The starting design is a 66-residue minibinder against a sulfotransferase family protein from Alteromonadaceae. Its strands lie against the target's loops, while an acidic stretch and the helix after it make many of the polar contacts. All structures and outcomes here are computed predictions, not measurements.

Target: MRIAMWSGPRNLSTAMMYAFGARADCAVWDEPFYAPFLHIGGRPDPMLDTIFDKEETNPENVANRCAGLIPDNKSLFYQKHMPQHMLEGFPLDWMDAVKHVFLIRHPARVITSYTKKNGVPTLSDIGVKEQADLFASLTKKHSGTPIVIDSGDIRSNPAAYLEALCNALNIAWDPAMLSWPAGGHKSDGAWAPHWYPEVWKSTGFAGPEGPVPEVPDVLQPLLNEAMGYYKQLAAFKLTLPG

Starting design: MATAFRFDGLFLLFVREEGGFTLRVFYRGRVREKEFPFDDDDEDDGDSSRDAFFNFYRYVKERILR

Predicted complex (target, then binder):
């Protein structure tokens, strides 16, 4: 089985990749379309030469691998994807060969986290519209029902929500997903030495999040727009049985 | 860790330290720099830091080097 996990920025995406990578039956691929995104989009990265040397930059070849043979004779292939990397003209037919999961986070949390580093975000910087647009497109094609899971829910009860995710995917629950060694994963993308040292300190999911933060009045129009897209996705999020 | 690289006619220095990183952009003897702390509520997966990096690079390119 192939799994595409779609997340926006300021979410659990690398932690989720490490959780799945902790499974003995699972191969992982870190951001398959990042190298094509950098190459065709003309974007900088401090590891650019290494990325282009080690990663596939042709989007057709990447798509063929996403839908292709599962690596290392494993039964699961987990692919960490970002909707923002899917540039116009990139192949989409590979999406028919994978299960889709959307990892979402409350936009007030994304905006608050972003503004600590970067000043005022745009809607595109939040990424939730790109997730909602992709979800709608996949639902319209009848390529299977995408799964939605909220990072706040995962952080509140990782075992219960990861088990619910495994059940929704029709894969066995594996408690090994709850923890991982510090120092990262051998399948980390070539960019990881610059971008992952903080997440490399982690060995499991952080505890529950506090109350949803208040967003400054100047950012309320942005929050309201992002909340519209978030609510479309959150209507489909996994809930615990019972 | 420090990484020097060239992109789009600019010289850049990425300096990763405990708690964050600094980007320095050099053009014709001028330098612009910004510090980017890591989040304390941290599920920073590198994507947000990459967005921060790109936004500052674009800011320098569009406003200081045009």
């Amino acid at each position: 089985m192939r799994i595409a996990m779609w997340s926006g920025p300021r979410n659990l995406s690398t932690a989720m990749m490490y959780a799945f990578g902790a499974r003995a039956d699972c191969a992982v691929w870190d951001e398959p379309f990042y190298a094509p995104f950098l190459h065709i989009g003309g974007r900088p990265d401090p590891m650019l030469d290494t990325i282009f040397d080690k990663e596939e930059t042709n989007p057709e070849n990447v798509a063929n691998r996403c839908a292709g043979l599962i690596p290392d004779n494993k039964s699961l292939f987990y692919q960490k994807h970002m909707p923002q990397h899917m540039l116009e003209g990139f192949p989409l037919d590979w999406m028919d060969a994978v299960k889709h999961v959307f990892l979402i986070r409350h936009p007030a949390r994304v905006i608050t986290s972003y503004t600590k580093k970067n000043g005022v975000p745009t809607l595109s910087d939040i990424g939730v519209k790109e997730q909602a647009d992709l979800f709608a497109s996949l639902t319209k094609k009848h390529s299977g029902t995408p799964i939605v899971i909220d990072s706040g829910d995962i952080r509140s009860n990782p075992a219960a929500y990861l088990e619910a995710l495994c059940n929704a995917l029709n894969i066995a629950w594996d408690p090994a997903m709850l923890s991982w060694p510090a120092g990262g994963h051998k399948s980390d993308g070539a960019w990881a030495p610059h971008w992952y040292p903080e997440v490399w300190k982690s060995t499991g999911f952080a505890g529950p999040e506090g109350p949803v933060p208040e967003v400054p009045d100047v950012l309320q129009p942005l929050l309201n727009e992002a909340m519209g897209y978030y609510k479309q996705l959150a209507a489909f999020k996994l809930t615990l049985p019972g | 860790m420090a990484t020097a690289f060239r992109f789009d006619g600019l010289f850049l220095l990425f300096v990763r330290e405990e708690g964050g990183f600094t980007l320095r952009v050099f053009y014709r003897g001028r330098v612009r720099e910004k510090e980017f702390p890591f989040d304390d509520d941290d599920e920073d997966d590198g994507d947000s830091s990459r967005d921060a990096f790109f936004n500052f690079y674009r800011y320098v390119k569009e406003r200081i080097l045009r």

Binder Phe5, Phe7, Phe53 and Phe54 gather around the target's Pro44–Pro46 loop, and binder Arg50 pairs with target Glu31. This design is the first lead, and mutations carry forward only when they score above the current lead.

## Positions 5 and 52

Problem: What does F5V/A52W do?

Solution: It scores far below the starting design. Binder Phe5 rested on target Asp45 and Pro46, and Ala52 grazed target Asn118. The mutant cannot be placed reliably, so lost packing and crowding by tryptophan are only guesses.

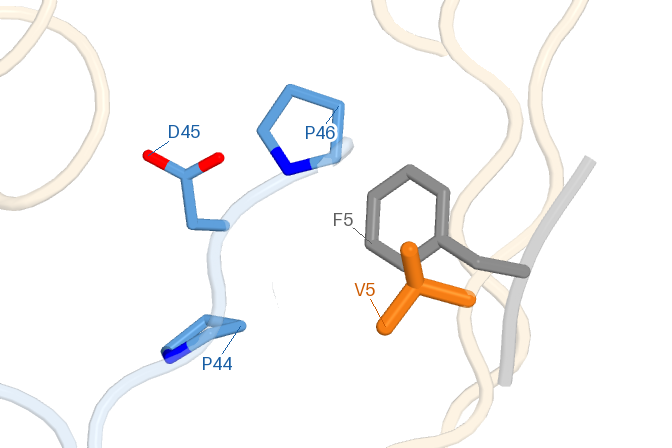
F5V near target Pro44, Asp45 and Pro46, with the old side chain gray, the new orange and target residues blue. The close-ups each come from a single predicted structure, whose polar contacts are dashed; the discussion ignores those that don't recur across predictions.

## Position 43

Problem: How does E43L fare in the first helix?

Solution: It scores far above the start and becomes the current lead. Glutamate lay against target Leu12, whereas leucine only brushes target Glu198, Val199, Lys201 and Ser202. Binder Asp42 gains a salt bridge to target Lys117, so shedding a charge may help the neighbouring acids settle.

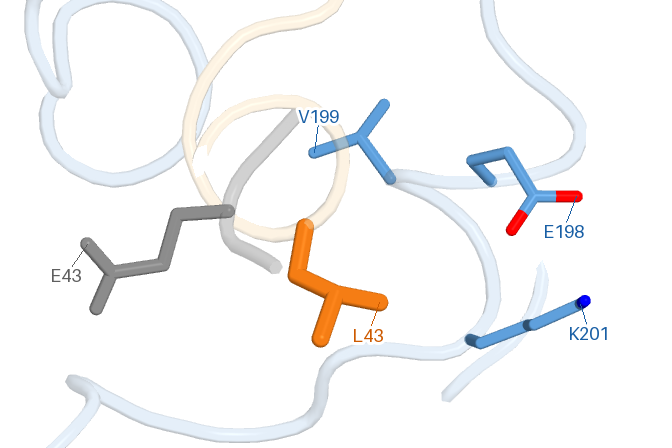
E43L near target Glu198, Val199 and Lys201, with the old binder overlaid on the new pose.

## Positions 2 and 26

Problem: What about adding charges to the strands with A2K/F26E?

Solution: The pair is predicted to be helpful and is kept. Neither position holds a steady target contact, before or after. Binder Asp47 gains a salt bridge to target Lys80, but no direct contact explains the result.

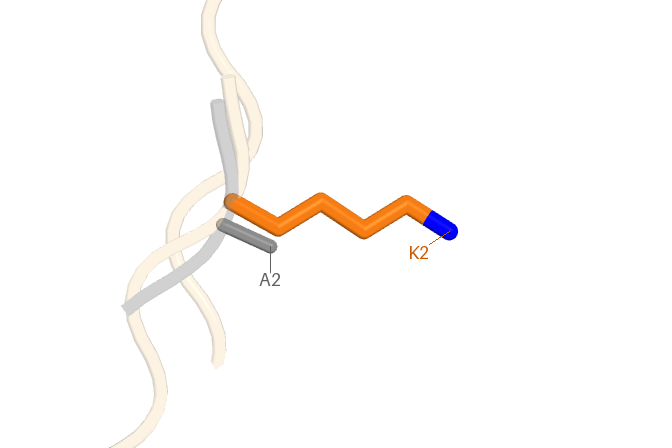
A2K, with no target residue close enough to draw.

## Positions 5 and 46

Problem: Where does F5L/G46S land?

Solution: It scores below the current lead. Leucine trades target Asp45 and Pro46 for Leu48. Serine replaces glycine's backbone hydrogen bond to target Thr14 with side-chain bonds to Thr14 and Lys80. Next door, binder Asp45 loses hydrogen bonds, suggesting a disturbed loop.

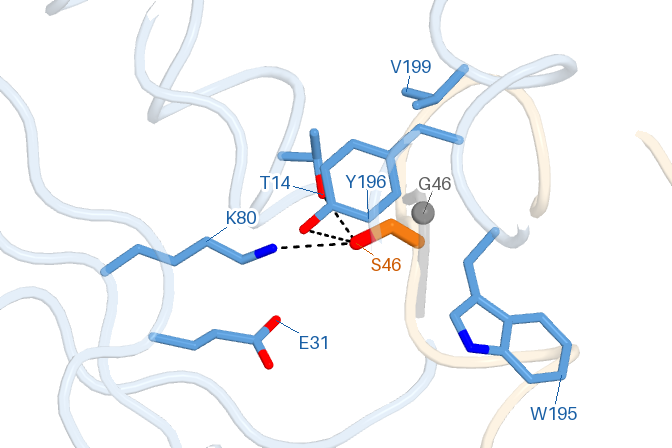
G46S near target Thr14, Lys80 and Tyr196.

## Position 14

Problem: What follows from removing a ring with F14A?

Solution: The mutation is predicted to be harmless, though it is not kept. Alanine touches target Pro46 instead of His194 and Trp195. Binder Phe21 now meets target Trp195, which may compensate.

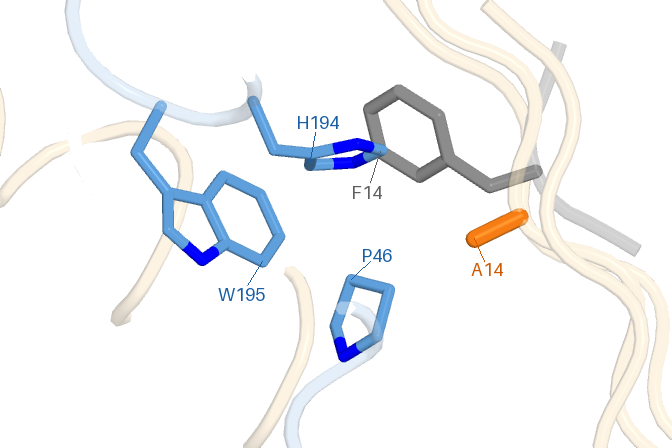
F14A near target Pro46, His194 and Trp195.

## Positions 16 and 50

Problem: How does R16K/R50F compare?

Solution: It scores far below the current lead. Lysine still touches target Pro197, and phenylalanine target Tyr34 and Trp195, but the salt bridges to target Glu198 and Glu31 vanish. Losing that charge pairing is a likely cost.

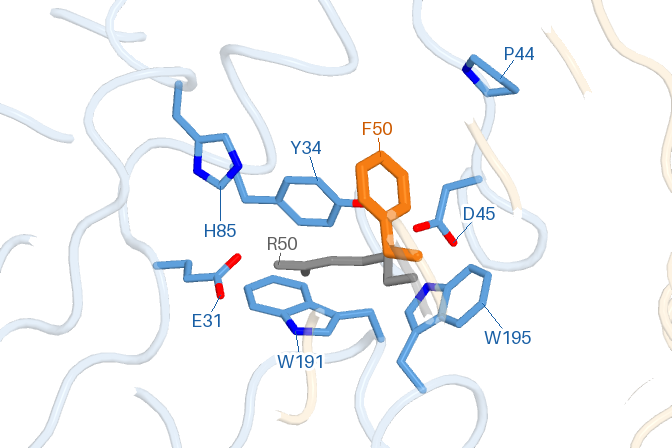
R50F near target Glu31, Tyr34 and Trp195.

## Position 47

Problem: Does neutralizing an acid with D47N matter?

Solution: It scores about level with the current lead, which stays. Aspartate bonded to target Ser13 and Lys80 but sat near the like charge of target Glu31. Asparagine hydrogen-bonds to that glutamate instead, plausibly an even trade.

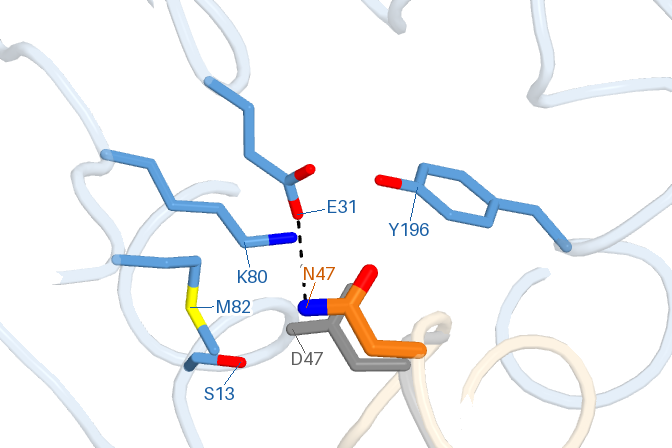
D47N near target Ser13, Glu31 and Lys80.

## Position 7

Problem: What does F7M do on the first strand?

Solution: It is predicted to be harmful. Phenylalanine covered target Gly42, Arg43, Pro44 and Leu48, while methionine reaches just Pro44 and Asp45. A broad, flat ring seems to suit this loop better than a flexible chain.

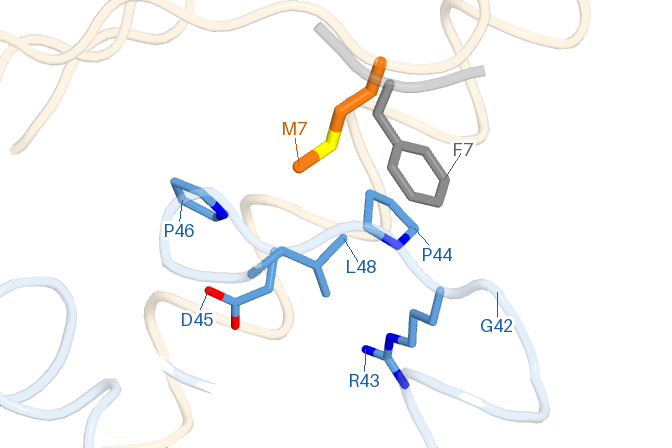
F7M near target Gly42, Arg43, Pro44 and Leu48.

## Positions 42 and 54

Problem: What comes of D42N/F54Y?

Solution: This mutant scores below the current lead. Asparagine gives up the salt bridge to target Lys117, while tyrosine keeps the packing against target Arg43 and Pro44. The lost charge is the visible suspect, but the added hydroxyl could also contribute.

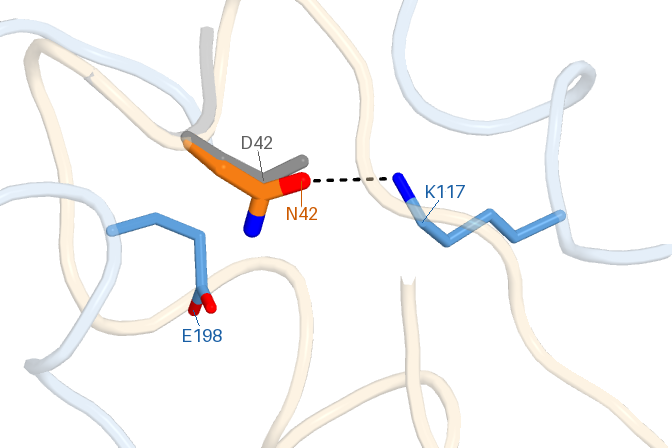
D42N near target Lys117 and Glu198.

## Positions 14 and 50

Problem: How does the design take F14E/R50M?

Solution: The pair is predicted to be very harmful. Glutamate loses hold of target His194 and Trp195. Methionine nestles among target Tyr34, Trp191 and Trp195 but cannot pair with Glu31. Since alanine was tolerated at 14, suspicion falls on losing binder Arg50, though the new acid may hurt too.

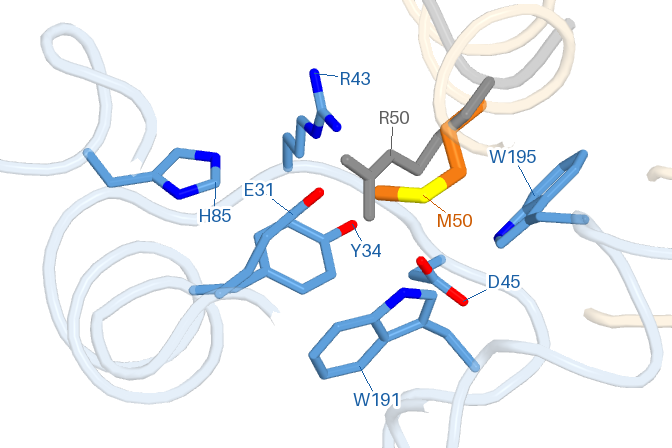
R50M near target Glu31, Tyr34, Trp191 and Trp195.

## Position 53

Problem: What does adding a hydroxyl with F53Y change?

Solution: The mutant scores far below the current lead. Both rings touch target Pro44, Pro46 and Trp195, so these contacts do not explain the drop. Burying a polar group there without a partner may be costly.

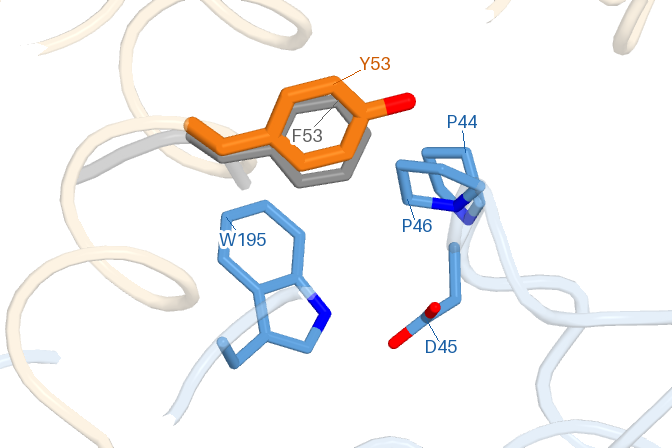
F53Y near target Pro44, Pro46 and Trp195.

## Positions 16 and 65

Problem: Which way does R16W/L65K go?

Solution: It scores above the current lead and replaces it. Position 16 leaves target Pro197 and its salt bridge with Glu198 to lie against target His194 and Trp195. Position 65 has no lasting target contact either way. Aromatic packing is a plausible cause, although neither mutation is tested alone.

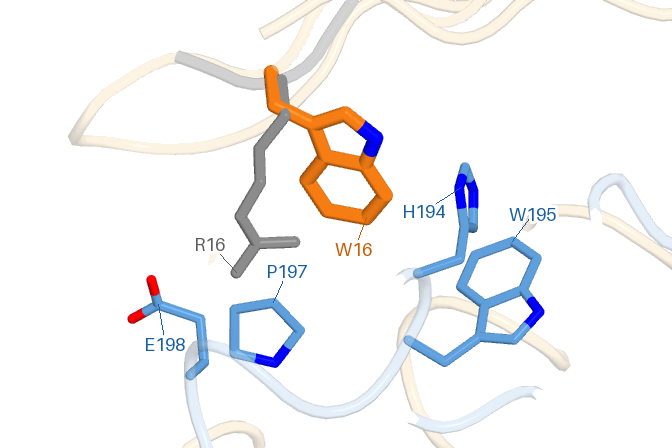
R16W near target His194, Trp195, Pro197 and Glu198.

## Positions 37 and 54

Problem: What is the effect of P37I/F54L?

Solution: It is predicted to be harmful. Isoleucine still touches target Lys117, but the backbone hydrogen bond is gone. Leucine retains target Pro44 while losing Tyr34 and Leu38, perhaps for lack of reach. Either loss could matter.

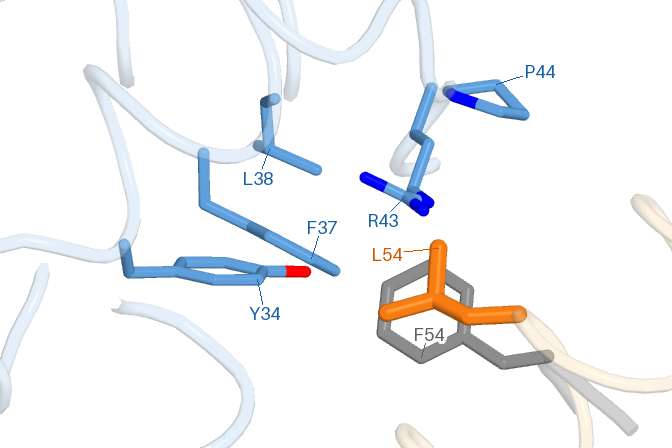
F54L near target Tyr34, Leu38 and Pro44.

## Positions 43 and 46

Problem: How does L43E/G46A turn out?

Solution: It scores below the current lead. Where leucine only skimmed the surface, glutamate contacts target Leu12, Phe205 and Ala206. Alanine meets target Tyr196 and Val199 but loses the backbone bond to Thr14. The outcome fits the earlier preference for leucine, though alanine may share the blame.

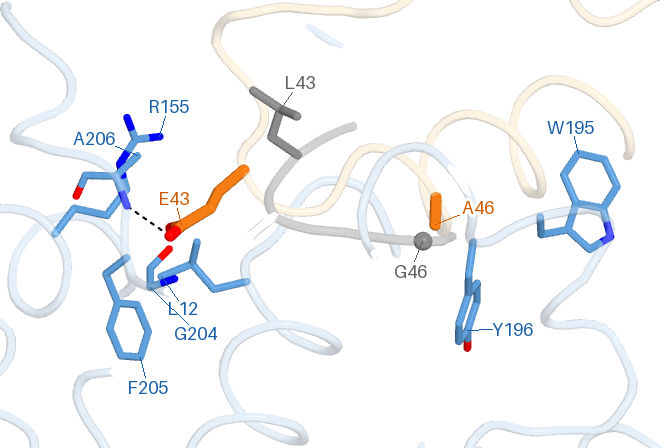
L43E/G46A near target Leu12, Tyr196, Phe205 and Ala206.

## Position 47 again

Problem: What happens with D47Q?

Solution: This mutation is predicted to be harmful. Glutamine keeps target Met82 but loses Pro9, Ser13 and Lys80. Unlike asparagine, it gains no bond to target Glu31, suggesting that the longer side chain fits poorly.

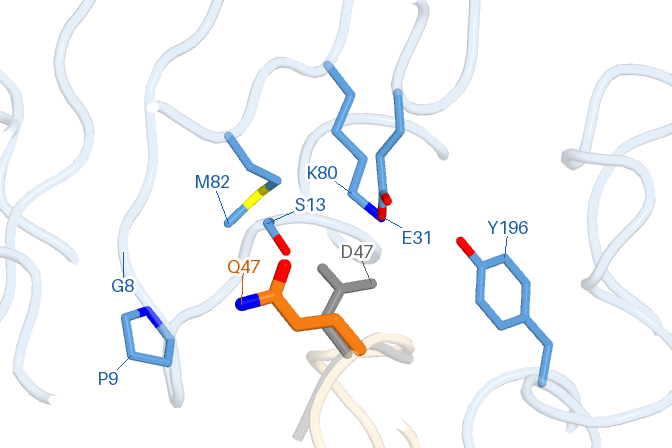
D47Q near target Ser13, Glu31, Lys80 and Met82.

## Positions 48 and 52

Problem: How does S48Y/A52Y play out on the second helix?

Solution: It scores far below the current lead. Both tyrosines hydrogen-bond to the backbone of target Ser113 and press against Lys117, where the small residues made more modest contact. Binder Lys34, Phe36 and Asp39 lose contacts in that same patch, so the rings may be displacing them.

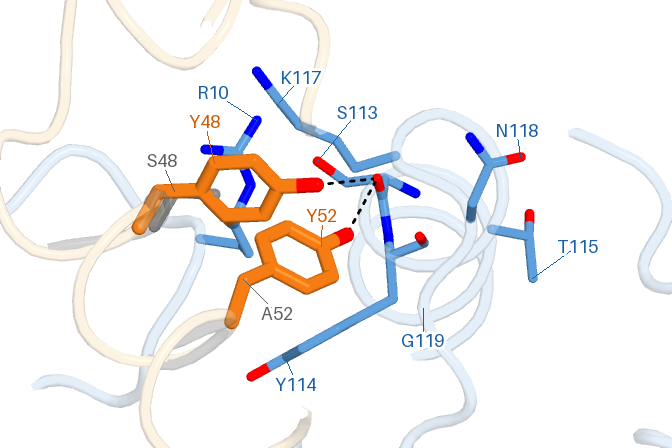
S48Y/A52Y near target Arg10, Ser113, Tyr114 and Lys117.

## Positions 42 and 50

Problem: What does D42H/R50F bring?

Solution: It is predicted to be very harmful. Histidine hydrogen-bonds to target Glu198 and phenylalanine touches target Trp195, but the salt bridges to target Lys117 and Glu31 disappear and the binder shifts. Those charge pairs may help hold it in place.

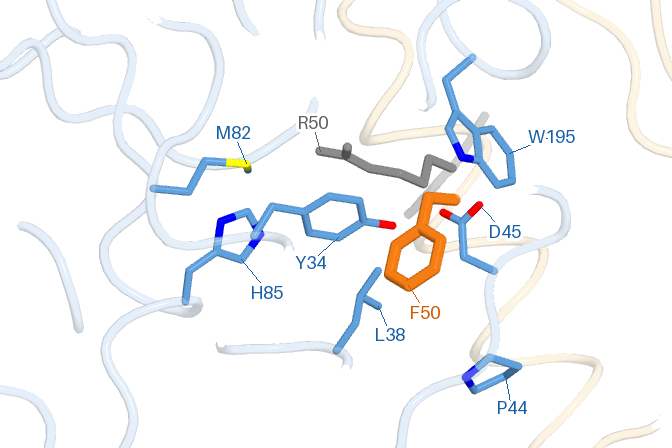
R50F near target Tyr34, Met82 and Trp195.

## What the target wants

The best design carries A2K/R16W/F26E/E43L/L65K and scores far above the start, with a confidently predicted interface.

Final design: MKTAFRFDGLFLLFVWEEGGFTLRVEYRGRVREKEFPFDDDDLDDGDSSRDAFFNFYRYVKERIKR

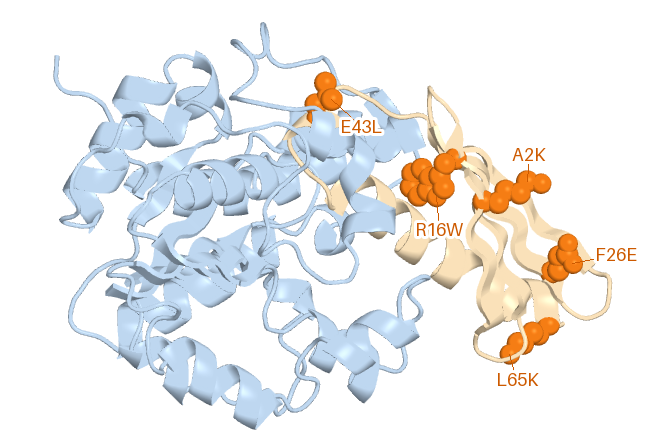
The final complex, with the target pale blue, the binder pale orange and side chains that differ from the start as orange spheres.

Around the target's Pro44 loop, the predictions favor phenylalanine at binder positions 7 and 53, and less certainly at 5 and 54, which change only in pairs. Tryptophan at 16 appears to suit target His194 and Trp195, while the ring at 14 is dispensable where tested alone.

They also favor well-placed charges: binder Arg50 against target Glu31, and probably Asp42 against target Lys117. Every mutant lacking Arg50 scores far lower, though each carries a second mutation. Position 47 does best with a short aspartate or asparagine, and 43 with leucine rather than glutamate.

The predictions argue against a hydroxyl on the ring at 53 and, on the evidence of paired mutations, against replacing binder Gly46 or putting bulky aromatics at 48 and 52.